# Side-chain preferences of a minibinder against a phage protein

The target was a phage protein, and its binding site comprised several helices and their adjoining loops, with hydrophobic residues interspersed among charged ones.

Target sequence: MERNQEEIKQHEARVEKEKKRLDKVFKSIPDDKKRVAQGLIVQAARMRVLLDDAWLDIQEKGDYELFTQSENAPAYERERPIAKLFNSRDAAYQKIIMQLSKLLPEEIDVVVDKETGNLKSLLNGNK

The starting design was a three-helix minibinder of 63 residues: QLSIKEAIRIAKFLVKTVRTYDGEDVDDDDDDIDAILEKILNNPDKYYPYVPLAKQIKKALKQ

Computed backbone of the complex, before any changes:
């Protein structure tokens, strides 16, 4: 039980670290938006830790495994359950990131330099 | 597919989140979006959650 408690504490510390990192990204938004951001940040942080663990597992063991459906059938490759779960959670994570990005202010003028593809903002270009 | 305006907004989010991941100040001045996209795409093991967005942004800005 002490080892399980230590693992829970370490997992919670990883989530809190990611939450604090995202808090910095949104430190300057209006207070009324901070409440919405806070909920999404918690969800993103929890999901990010789960995705990180699944990512490492997939990098180590691959995303396919040999599966034998019956004792008399040849094995065949199939997608591992952790890979399916990663894809589903990543899709949800991308939606959360997209929602978070919408809480940041937009630039009012942006110019793309076609020769280099670099973006330049026009400051005080219009009144 | 992302509009140019959406791509720029998401790219600025990616600049901020990469800076915090690298331990840098969020509000540093120059936003070099192309440099951030290149960093993400050249280091996918480190920035894997942002690789799909980085690809979409690069496509949208290229037209």
């Amino acid at each position: 039980m002490e080892r399980n408690q230590e693992e829970i504490k370490q997992h919670e510390a990883r989530v809190e670290k990611e939450k604090k990192r995202l808090d910095k990204v949104f430190k300057s938004i209006p207070d009324d938006k901070k409440r919405v951001a806070q909920g999404l940040i918690v969800q993103a942080a929890r999901m990010r830790v789960l995705l990180d663990d699944a990512w490492l597992d997939i990098q180590e063991k691959g995303d396919y495994e040999l599966f034998t459906q019956s004792e008399n059938a040849p094995a065949y490759e199939r997608e591992r359950p952790i890979a399916k779960l990663f894809n589903s959670r990543d899709a949800a994570y991308q939606k959360i990131i997209m929602q978070l990005s919408k809480l940041l202010p937009e630039e009012i003028d942006v110019v793309v330099d076609k020769e280099t593809g670099n973006l330049k903002s026009l400051l005080n270009g219009n009144k | 597919q992302l509009s140019i305006k959406e791509a720029i907004r998401i790219a600025k989010f990616l600049v901020k989140t990469v800076r915090t991941y690298d331990g840098e100040d969020v509000d540093d001045d120059d936003d070099d979006i192309d440099a951030i996209l290149e960093k993400i795409l050249n280091n996918p093991d480190k920035y894997y959650p942002y690789v799909p967005l980085a690809k979409q942004i690069k496509k949208a800005l290229k037209q």

Nothing was measured experimentally; all structures and effects on binding were model predictions. At each step, a variant was made from the best design so far and compared with it.

## Step 1: Y21R

The edit Y21R, in the binder's first helix, was predicted to be deleterious. The tyrosine had rested against target R21, whereas the variant could not be placed reliably on the target. Repulsion between the arginines, together with loss of the aromatic ring, offered a plausible explanation.

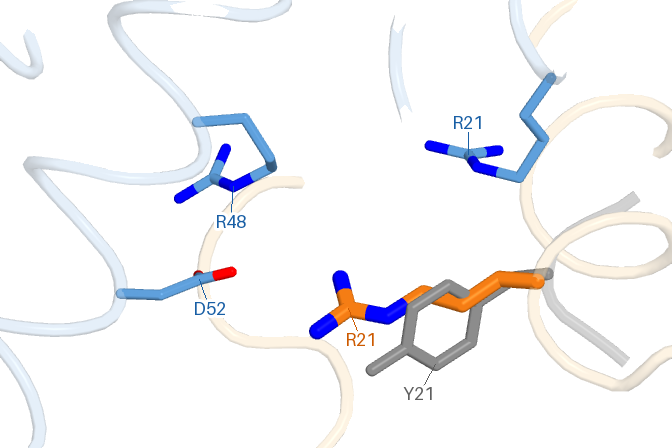
Y21R with target R21, R48 and D52, showing the old side chain in gray, the new one in orange and target residues in blue. In every panel, a dashed line is a polar contact in that particular model; some don't hold up in repeat predictions, and the text doesn't count them.

## Step 2: F13A

With F13A, the design was predicted to bind far worse. From the first helix, the phenylalanine had reached a largely hydrophobic patch formed by target V25, F26, I97, S101 and L104. The alanine variant gave no dependable complex, presumably because a methyl group could not fill the space left by the ring.

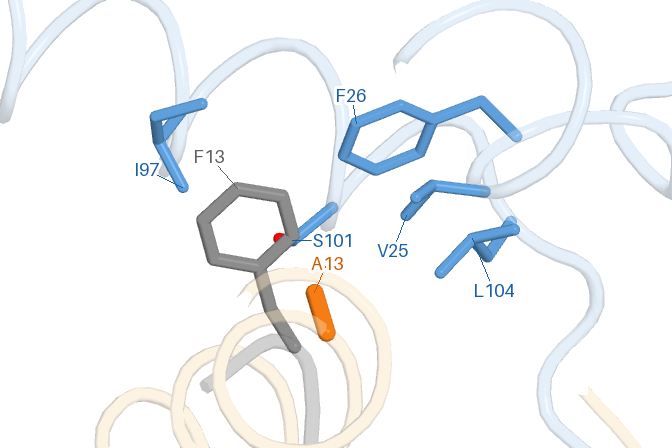
F13A beside target V25, F26, I97, S101 and L104.

## Step 3: L53V

In the third helix, L53V was predicted to be neutral and was not retained. Leucine had only grazed target Q94, I97 and M98, and valine kept a faint contact with Q94. Such marginal packing probably left little to lose by shortening the side chain.

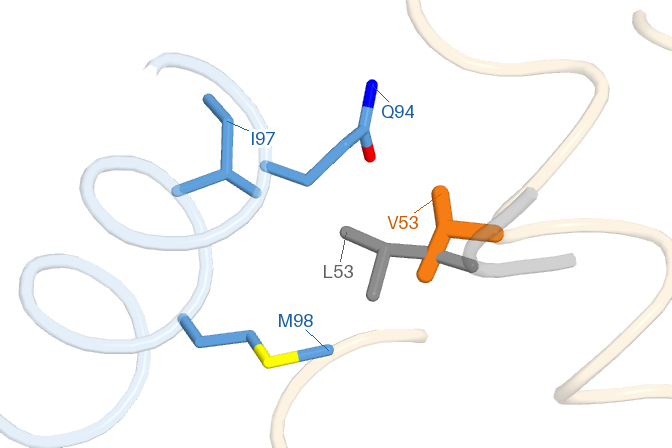
L53V with target Q94, I97 and M98.

## Step 4: T20D

T20D underperformed in silico. This first-helix threonine had hydrogen-bonded to target R21 and lain against both R21 and V25. Although aspartate might seem a natural partner for arginine, no convincing binding mode emerged. The cost of burying a charge beside the target's valine may have outweighed any attraction.

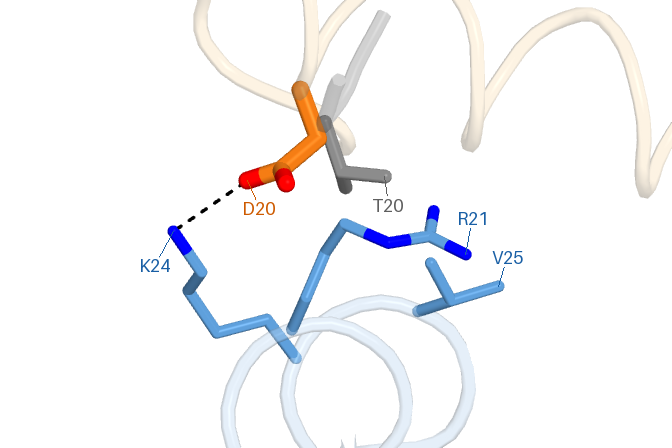
T20D near target R21, K24 and V25.

## Step 5: T20A

At the same position, T20A was predicted to be tolerated, with no gain to carry forward. Alanine still touched target R21 but gave up the hydrogen bond and the V25 contact, while binder I8 parted from target V110. The hydrogen bond thus appeared dispensable, suggesting that aspartate had suffered from its own charge or shape.

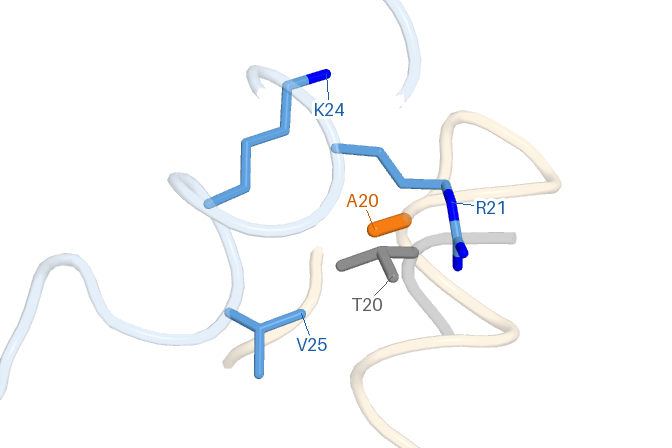
T20A near target R21, K24 and V25.

## Step 6: P49R/L61K

The paired third-helix edits P49R/L61K were predicted to be damaging. Proline had sat against target R48 and Y93. Arginine contacted target L51, D90 and Y93, formed a salt bridge with D90 and preserved the backbone hydrogen bond to Q94. At binder position 61, lysine lost the leucine's contact with target L119. The binder also shifted, separating its I8 from target V110. The new salt bridge evidently did not compensate, but neither edit could be blamed individually.

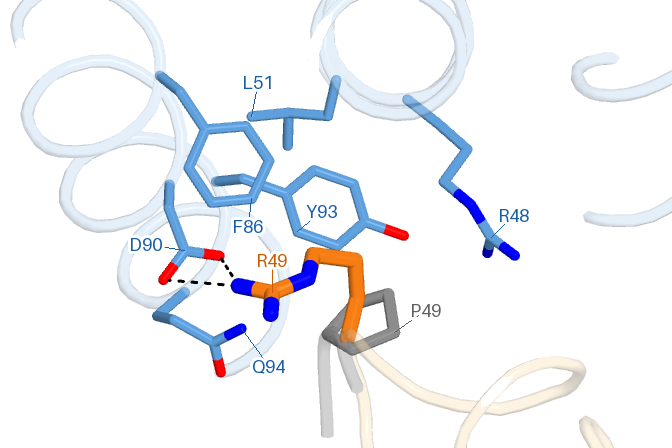
P49R among target R48, L51, F86, D90, Y93 and Q94.

## Step 7: D31V/D34N

D31V/D34N outperformed the starting design in silico and became the best design so far. Binder loop position 31, previously without a stable partner, now brushed target N126. In the second helix, D34 had skimmed target G117 and N118, whereas asparagine settled against L123. The binder moved, and its V26 left target K24. Removing negative charge may have eased the approach to the target's leucine-rich C-terminal segment, although the edits were not tested separately.

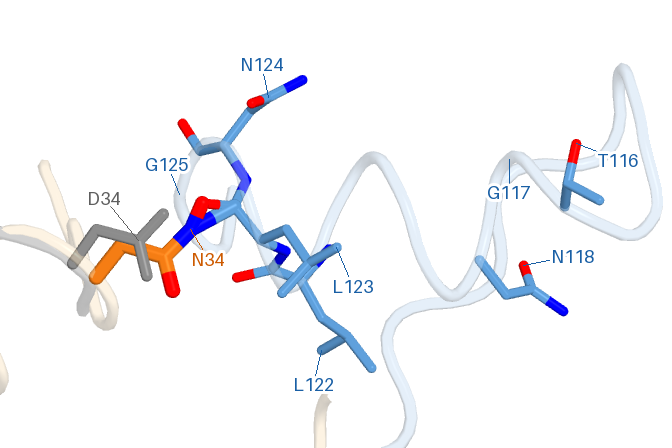
D34N with target T116, G117, N118 and L122 through G125.

## Step 8: A11R

A11R was predicted to be advantageous and was carried forward. Neither side chain at this first-helix position made a lasting target contact, but the binding mode changed. Binder K12 gained contact with target L104 and a hydrogen bond to the P105 backbone, binder F13 exchanged target L104 for L22, and binder Y50 and L53 withdrew from target I97. The benefit seemed indirect, since no contact of the arginine itself explained it.

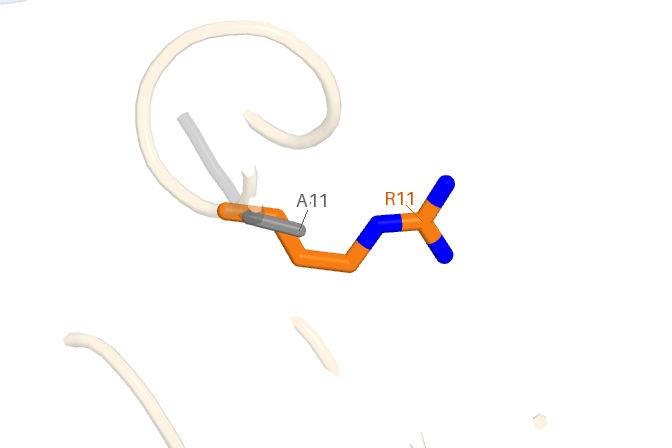
A11R, with no target residue close enough to be drawn.

## Step 9: I8N

The first-helix edit I8N was predicted to be strongly deleterious. Isoleucine had no persistent target contact by this stage, while asparagine hydrogen-bonded to the backbone of target E106 and touched I108. Among other rearrangements, target L104 passed from binder K12 to F13, and binder D27 traded a hydrogen bond to target S28 for a salt bridge with K27. These contacts did not account for so large a penalty; asparagine's poor helix propensity may have contributed.

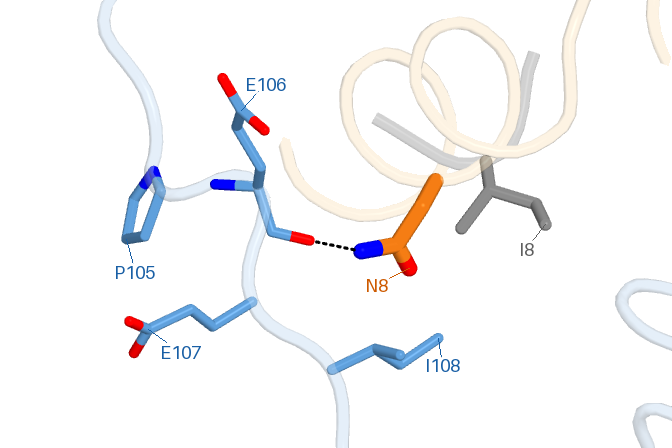
I8N with target P105, E106, E107 and I108, the old binder superimposed on the new pose.

## Step 10: L53I

The L53I variant was predicted to bind worse. Contact at this position moved from target Q94 to M98. Target L104 again passed from binder K12 to F13, and target K27 switched its salt bridge from binder D25 to D27. Because valine had been tolerated, β-branching alone was an unlikely cause. Isoleucine's particular shape, or the altered binding mode since that earlier step, may have mattered.

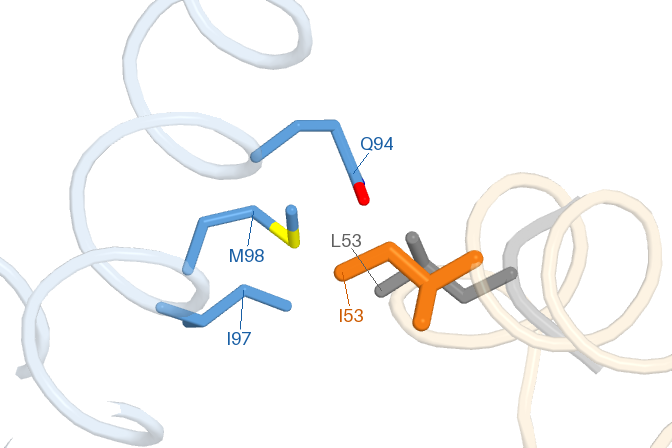
L53I beside target Q94, I97 and M98.

## Step 11: K12R

K12R underperformed severely in silico. The first-helix lysine had lain along target L104 and donated a hydrogen bond to the P105 backbone, but with arginine the binder's placement became uncertain. Since charge was conserved, the broader guanidinium group may have been a poor geometric match for this target loop.

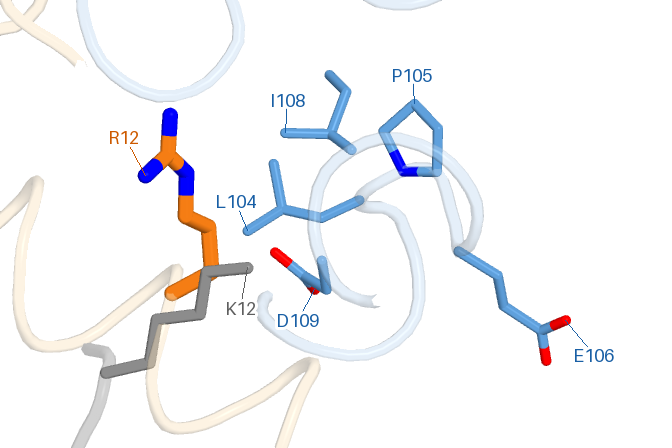
K12R with target L104, P105, E106, I108 and D109.

## Step 12: Y48P

In the third helix, Y48P was predicted to be highly damaging. Tyrosine had nestled among target L51, D52, W55 and F86, hydrogen-bonding to the backbones of L51 and D52 and to the D52 side chain. Proline maintained none of this, and binder Y21 and Y50 also lost their hydrogen bonds to target R48. The vacated patch, perhaps compounded by distortion from consecutive prolines, was the likely cause.

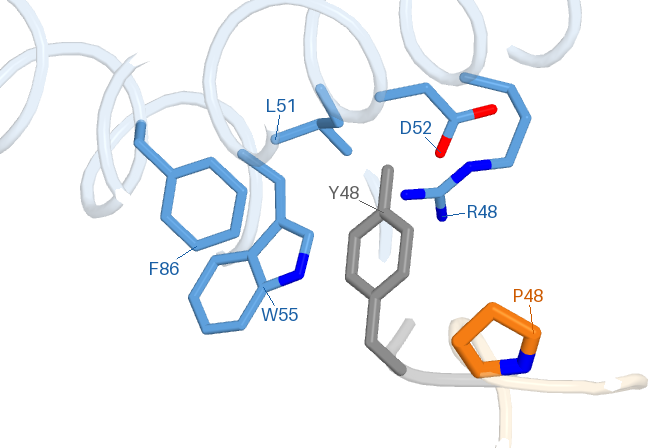
Y48P with target R48, L51, D52, W55 and F86.

## Step 13: A7L

A7L was predicted to be beneficial and joined the retained edits. Alanine had not engaged the target, whereas leucine lightly touched target L119 and L123. Along the same first helix, binder I4 gained contact with target L119, I8 reached target I108, and R11 hydrogen-bonded to the backbone of target L123. Binder K12 and F13 gave up some packing. The larger hydrophobic side chain may have helped mainly by seating its neighbors against the target.

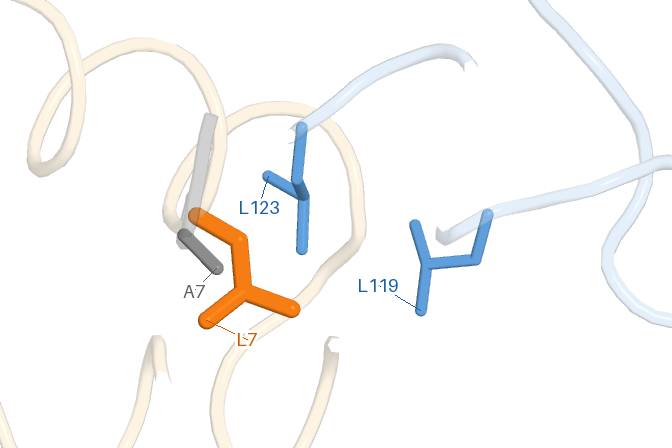
A7L with target L119 and L123, the old binder superimposed on the new pose.

## Step 14: K16E

After the charge reversal K16E, the design was predicted to bind much worse. The first-helix lysine had spanned target V25 and L104, but glutamate reached only V25. Binder K12 regained target L104 while losing its hydrogen bond to P105, and binder Y21 lost its hydrogen bond to target R21. Shorter reach, and negative charge near the acidic loop bearing target E106 and E107, were both possible causes.

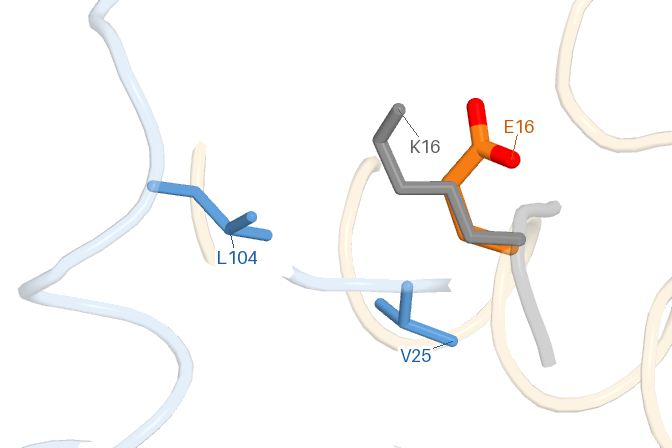
K16E beside target V25 and L104.

## Step 15: Y48I

Y48I was predicted to be neutral and was not adopted. Isoleucine kept contact with target D52, W55 and F86 but lacked the L51 contact and the tyrosine's hydrogen bonds. Elsewhere, binder L2, I8 and F13 picked up target M98, L122 and L22, respectively, and binder Y21 lost its hydrogen bond to target R21. Set beside the proline variant, this suggested that hydrophobic bulk on a regular backbone mattered more than the hydroxyl, although the added contacts may have offset a loss.

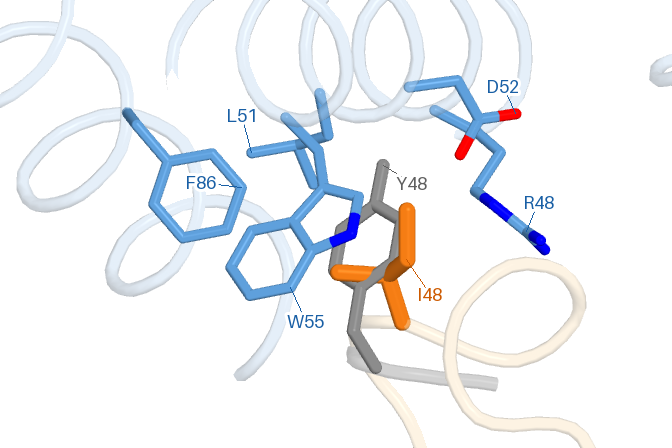
Y48I with target R48, L51, D52, W55 and F86.

## Step 16: Q63V

At the binder's C terminus, Q63V was predicted to be tolerated, leaving the best design so far unchanged. Neither residue engaged the target consistently, as might be expected of a loose chain end. Firmer contact between binder L7 and target L119 brought no evident advantage.

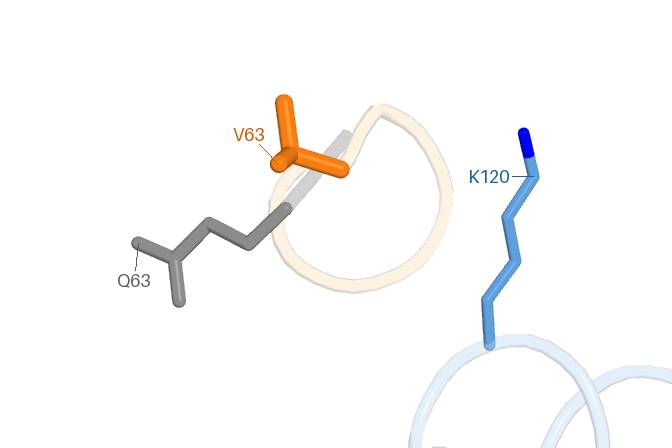
Q63V with target K120.

## The best design and the target's preferences

The best design overall came from step 13, carried A7L/A11R/D31V/D34N and far outperformed the start in silico, with a confidently modelled interface.

Final sequence: QLSIKELIRIRKFLVKTVRTYDGEDVDDDDVDINAILEKILNNPDKYYPYVPLAKQIKKALKQ

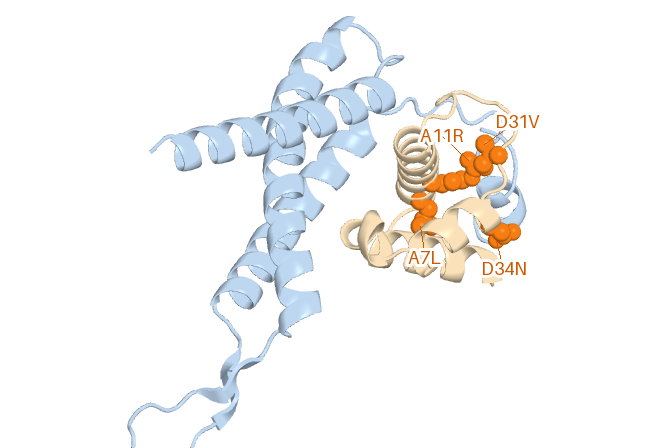
The final complex, with the target in pale blue, the binder in pale orange and side chains that differ from the start as orange spheres.

The predictions favored a binder anchored through its first and third helices. The first called for a large hydrophobic residue, F13, against target V25, F26 and I97, and for tyrosine at position 21, hydrogen-bonded to target E18, R21 and R48. Lysines were preferred at binder positions 12 and 16, facing target P105 and L104, respectively. In the third helix, position 48 needed hydrophobic bulk against target W55 and F86, which either tyrosine or isoleucine supplied.

Toward the target's C-terminal segment, the predictions favored leucine at binder position 7 and the uncharged pair V31 and N34. They also favored arginine at position 11, which in the final complex hydrogen-bonded to the backbones of target L123, N124 and N126. Binder position 20 accepted alanine, and positions 53 and 63 accepted valine, in the backgrounds tested.

The edits most strongly disfavored were alanine at binder position 13, proline at 48, asparagine at 8, arginine at 12 and glutamate at 16. The predictions also argued against arginine at 21, aspartate at 20, isoleucine at 53 and the combination P49R/L61K. Neither a conserved charge nor an added polar contact was enough to preserve predicted binding.